Target, a ribokinase from Succinivibrionaceae: MSKILNYGSLNIDYVYNVPHFVMPGETLAAINRNVFAGGKGLNQSVALSRAGGEVYHAGAVGKDDSQVLTDAIAANNINDKFLMRRNGPSGHTFIQVDTSGQNCILLYGGANQTITKEEIDCTLDSFTKGDFLILQNEVNNIEYMIRQASAKGMRVCFNVSPFTAELLKLPLNLCSYLIVNEIEGSSMVDMTEDTDPYIILEALAQKFPETSFVLTLGSRGSLFKIQSKDVISCKSFKVKAVDTTAAGDTFLGYLIANLANNIDPALALKTATAASAIAVTRKGASPSIPLNNEVTKFLSKTKDEVLTDKL

Starting design, a 72-residue minibinder: MKNELVVYLKQEDGKVKASFNMEYGDDEEELKKFRKQLLGQIPYIYQFMKDYGVSEEEIQEFLKELREKISQ

Structure prediction before any mutation:
Amino acid sequence: MSKILNYGSLNIDYVYNVPHFVMPGETLAAINRNVFAGGKGLNQSVALSRAGGEVYHAGAVGKDDSQVLTDAIAANNINDKFLMRRNGPSGHTFIQVDTSGQNCILLYGGANQTITKEEIDCTLDSFTKGDFLILQNEVNNIEYMIRQASAKGMRVCFNVSPFTAELLKLPLNLCSYLIVNEIEGSSMVDMTEDTDPYIILEALAQKFPETSFVLTLGSRGSLFKIQSKDVISCKSFKVKAVDTTAAGDTFLGYLIANLANNIDPALALKTATAASAIAVTRKGASPSIPLNNEVTKFLSKTKDEVLTDKL
Amino acid sequence: MKNELVVYLKQEDGKVKASFNMEYGDDEEELKKFRKQLLGQIPYIYQFMKDYGVSEEEIQEFLKELREKISQ
């Protein structure tokens, strides 16, 4: 079984529920305030661990403000041997949520933007050919991470979120897996998001022939193109969505953990799709992520209505 | 889907760069209200960027792009 290194963000989410977004010149009392552990990196580590992966979270937090983050790591049995402590603040968000559920979010990268090449080298010394490196676009030195991990034969999985055009300058051809939605995937090949997903996927495969792609389609499911092999498709499960915040992180975590455990790609895709379906029925980011046994039980009850296409 | 603005500050090569992501829901009346509220947030976004070291020129370019997106 392959080890999974997730080099990713940890954010403290400071959520202020307000009657309205504060206006210039106004002093406004919040209805309440909540502090949560967040960050795409942390959410994906939680999903990877709950899916049965051997996950190590590498990154950086502030030494004085990070208790909520380290509690989440410990509660989810995530190995934190490579988590660095800084004198400055952890990555964090200031979030206004009004009574309609609208959000205005200011995100400061903080400690997430302090990762050094020396730390990357030391961390990667503990991993070998065939191990996974998971990345999102919320830490610094991503190009160096991709190059160094790829050079030693690790399988780099890059979730290109949040997407920026500057990501196209990265050595994406060195990634083993790219996980994109329609907006991200179409942008990478200069197409519109309403282009036929199979056309987007074919263009991606031509541009990056050594890379496998997962194209997420929201309520229509997902497509998984393994290099030059046939496309595997999985339709989404019908559920009553409550909160989609962690849907993508849940999907990625379950997909990659199953691939790292050498599960058949079609079954891995089906399992990830089911895990995401469960997550959207629950509130919150990491709290919404199902346990592996919940996913297995869900699949045993919803057989045969979800098809994978190996064409 | 809910209406959401996220403003990101990221350090690169000794410079602070800003980007944003904006998501709109399906309710046109809520979207109208959200856009008006976001215009009110611009002074706070400006100060946030300034406090964390984004240059005045880059702030003005960012805010121009943000105002255009709010108007769409």

The site centres on a target strand running through N103 to L107, with which the binder's first strand pairs, backbone to backbone. The binder's first helix covers target L106 and Y108 and the neighbouring loop from F21 to P24. Every structure and binding outcome here is a computational prediction, not a measurement.

## Variant 1: F34E

F34E is expected to give a weaker binder than the starting design. In the binder's helix, F34 rests against target F21 and Q102, whereas glutamate keeps only Q102. A carboxylate is probably a poor partner for the aromatic ring. The starting sequence remains the working design, the best so far and the base for further edits.

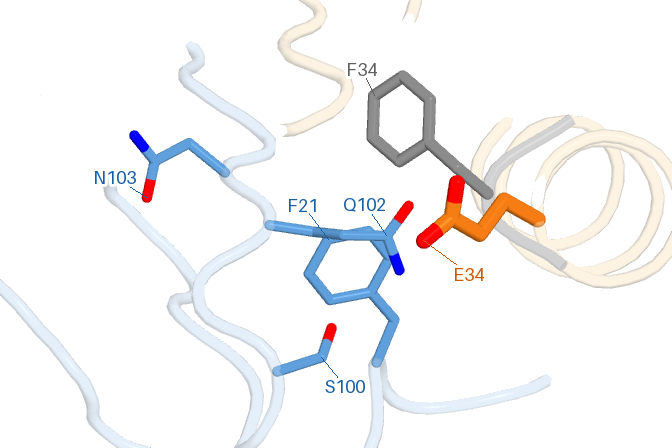
F34E near target F21 and Q102, with the old side chain gray, the new one orange and target residues blue. Dashes in these pictures mark polar contacts in a single prediction; a bond that most other predictions lack is treated as absent in the text.

## Variant 2: Q11R and E30L

With Q11R and E30L, predicted binding is improved. Strand position 11 only grazes the target with either side chain. In the helix, L30 settles against target S100 and Q102, which E30 hardly reaches, and binder Q37 gains hydrogen bonds to target D98 and the F21 backbone. The added packing may help, but neither edit is tested alone. Both enter the working design.

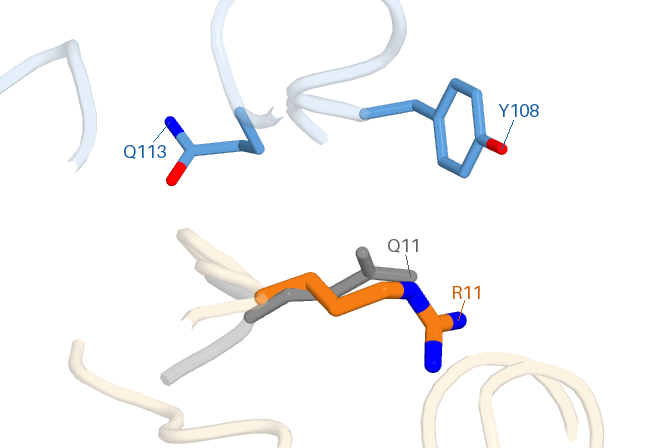
Q11R beside target Y108 and Q113.

## Variant 3: K2R and R11L

K2R with R11L leaves predicted binding essentially unchanged. From a binder loop, R2 forms a salt bridge with target D243 and a hydrogen bond to T245, where lysine makes only glancing contact. L11 stays peripheral. Hydrogen bonds lost at binder N3 and Q37 may offset the gains. Neither edit is kept.

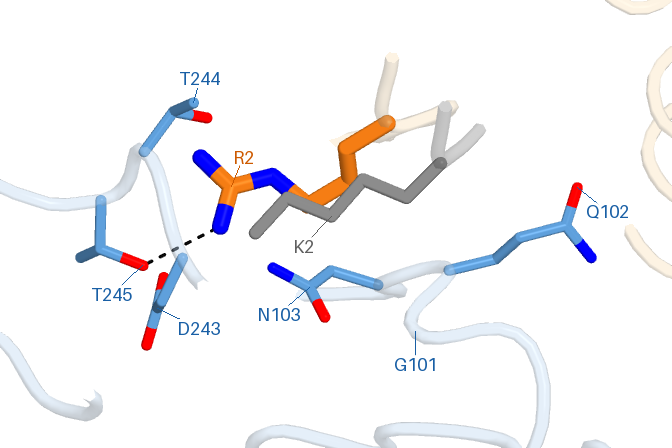
K2R with target G101 to N103 and D243 to T245.

## Variant 4: Y44H and Y52W

The pair Y44H and Y52W scores below the working design and is dropped. Binder Y44 lies across target V22, M23 and P24 and hydrogen-bonds to the M23 backbone; the smaller histidine engages only V22. Further along the helix, W52 keeps target Y108 and adds P89 and H92. Reduced coverage of the loop may outweigh that broader contact.

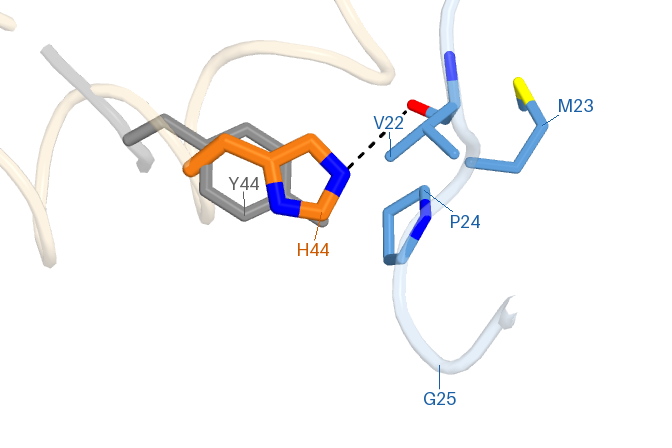
Y44H beside the target loop from V22 to G25.

## Variant 5: E4Y and F48M

Together, E4Y and F48M are predicted to destabilize the complex greatly. On the binder's strand, E4 hydrogen-bonds to target N103 and lies against both N103 and I105; tyrosine retains only the packing with N103. In the helix, M48 meets target L106 just as F48 does. This variant cannot apportion the damage, and both edits are discarded.

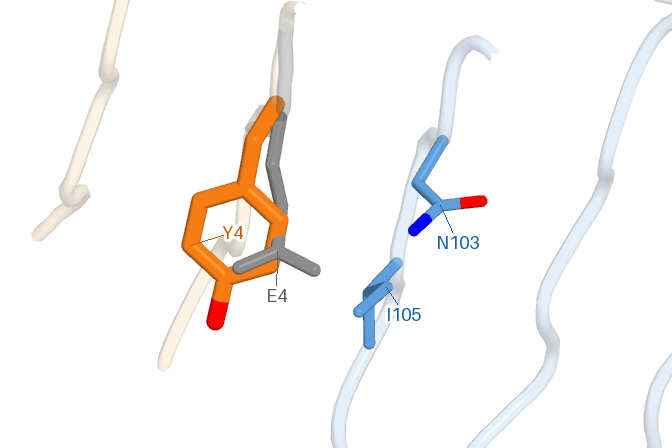
E4Y with target N103 and I105.

## Variant 6: V7I

V7I reduces predicted binding and is not kept. Both residues make backbone hydrogen bonds to target I105 and L107 and sit against L106, so the contacts do not explain the result.

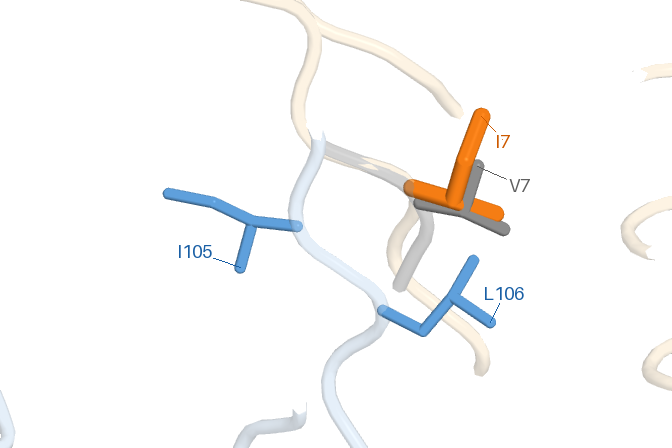
V7I next to target I105 and L106.

## Variant 7: V7I and L9Q

V7I combined with L9Q is predicted to be tolerated, scoring about level with the working design. I7 again preserves the strand pairing. Binder L9 only brushes target L107 and G109 in the working design, and glutamine brushes just L107. L9Q appears to offset the cost of V7I, though no new contact shows how. The working design stays as it is.

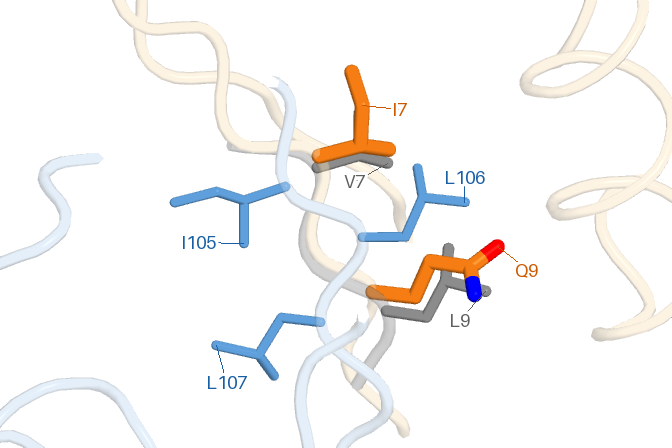
V7I and L9Q along target I105, L106 and L107.

## Variant 8: K10R and R11T

K10R with R11T is predicted to be advantageous. On the binder's strand, R10 keeps lysine's contact with target Q113 but loses its hydrogen bonds to N137 and the V139 backbone, while T11 remains marginal. Binder Y52 gains a hydrogen bond to target H92, and binder Q37 loses those to F21 and D98. This mixed exchange offers no clear reason for the gain. Both edits are carried forward.

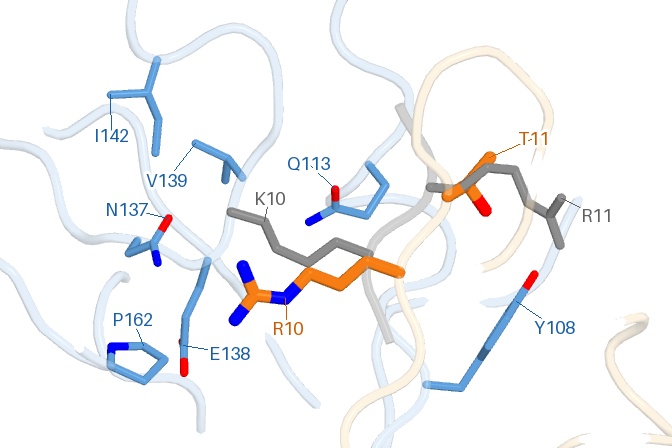
K10R and R11T near target Y108, Q113, N137 and V139.

## Variant 9: F48M

F48M alone is expected to give a much weaker binder. In the current working design, the F48 ring spans target L106, L107 and Y108, but methionine reaches only L106. Binder Q41 also loses target C104, and binder Y52 its bond to H92. A broad, rigid ring probably fills this hydrophobic patch better than a flexible chain, which could also account for much of the loss in variant 5. F48 stays.

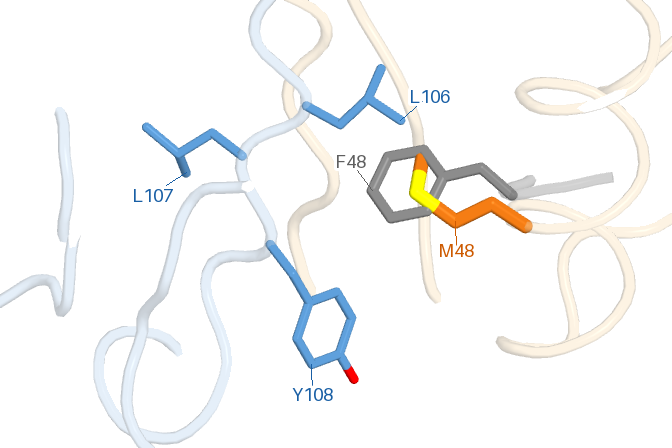
F48M beside target L106, L107 and Y108.

## Variant 10: E4D and Q37L

E4D with Q37L is predicted to be severely damaging, and neither is kept. The binder can no longer be placed reliably, so only the old contacts are informative. Aspartate may be too short to reproduce the contacts of E4 with target N103 and I105, and leucine's side chain cannot replace the hydrogen bond from binder Q37 to target Q102. Either edit, or both, could be responsible.

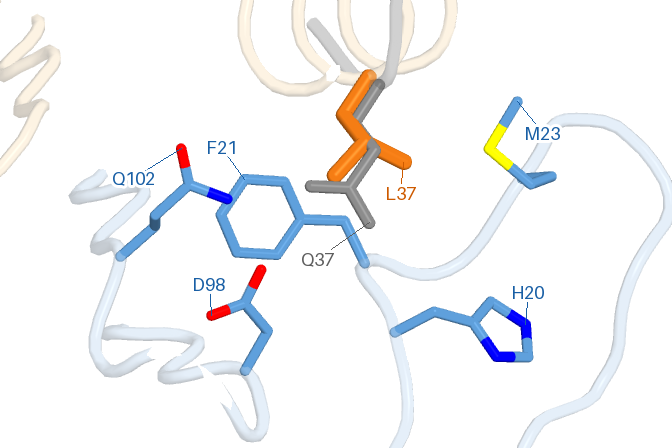
Q37L with target F21, D98 and Q102.

## Variant 11: T11I

T11I scores below the working design, so threonine stays. Isoleucine leans on target Q113, which threonine scarcely reaches, and binder Q37 regains its bonds to target F21 and D98. These added contacts leave the decline unexplained: touching more of the target need not improve a prediction.

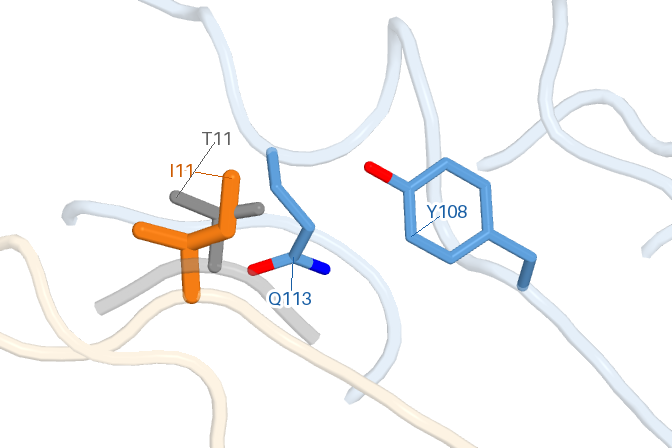
T11I near target Y108 and Q113.

## Variant 12: Q37G

With Q37G, predicted binding is about the same. Glycine gives up the hydrogen bond to target Q102 and most contact with F21, but binder L38 now nestles against target F21 and C104, perhaps compensating. The Q37 side chain thus seems dispensable, so its absence alone is unlikely to explain variant 10. The edit is not adopted.

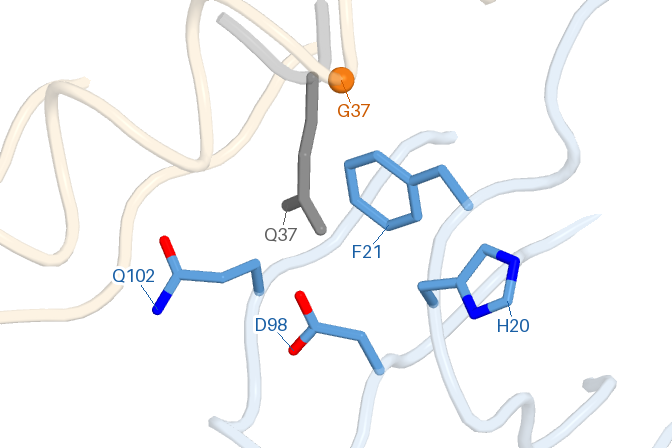
Q37G with target H20, F21, D98 and Q102.

## Variant 13: N3F and F34L

N3F with F34L sharply reduces predicted binding, and both are discarded. No trustworthy bound arrangement emerges. Phenylalanine lacks the amide with which binder N3 can hydrogen-bond to target Q102, and leucine removes the ring that meets target F21. The latter echoes variant 1, but the two effects cannot be separated here.

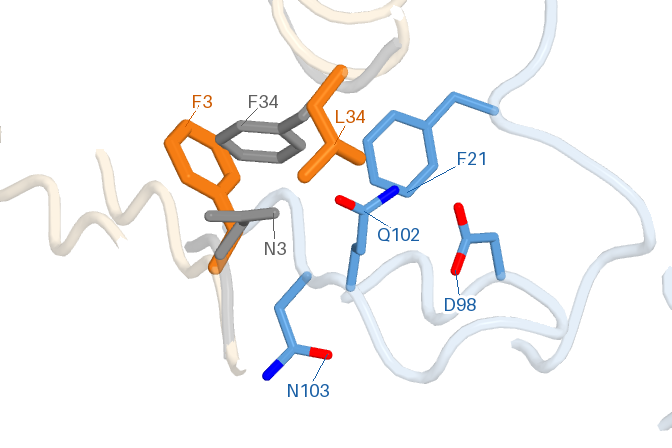
N3F and F34L laid onto the working design's pose, near target F21, Q102 and N103.

## Variant 14: Y8E

Y8E is predicted to stabilize the complex and joins the working design. On the binder's strand, glutamate retains tyrosine's contact with target L107 but loses its hydrogen bond to the E138 backbone. Meanwhile, binder R10 gains a hydrogen bond to target N137, and binder Q37 bonds to target D98 and the F21 backbone. Removing the bulky ring may let nearby R10 settle more favorably.

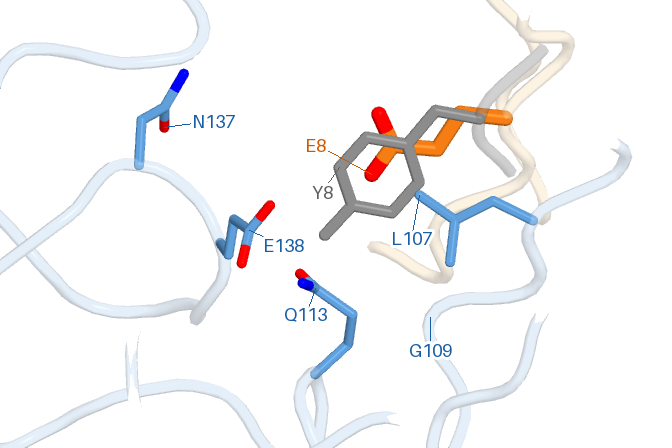
Y8E with target L107, Q113, N137 and E138.

## What the target wants

The best design overall is variant 14, which carries Y8E, K10R, Q11T and E30L and scores far above the start: MKNELVVELRTEDGKVKASFNMEYGDDEELLKKFRKQLLGQIPYIYQFMKDYGVSEEEIQEFLKELREKISQ

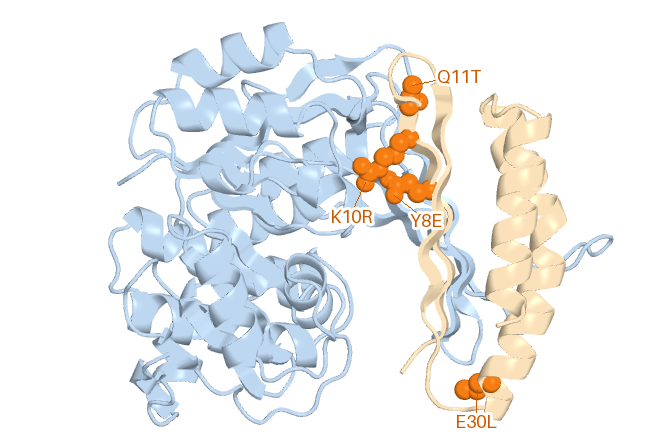
The final complex, with the target pale blue, the binder pale orange and side chains that differ from the start as orange spheres.

The predictions favor a binder strand whose positions 3, 5, 7 and 9 pair with the target backbone from N103 to G109. They support keeping polar N3 and E4 beside target Q102 and N103, although these are changed only in paired edits. Further along the binder, the favored combination is compact V7, acidic E8, basic R10 and small, polar T11.

On the helix, the predictions favor aromatic side chains: F34 against target F21, F48 over target L106 and Y108 and, less certainly, Y44 across the target's V22 to P24 loop. Binder Q41 and Y52 add hydrogen bonds and packing, while position 37 tolerates glycine. The clearest things to avoid are methionine at 48, glutamate at 34, and isoleucine as a lone edit at 7 or 11.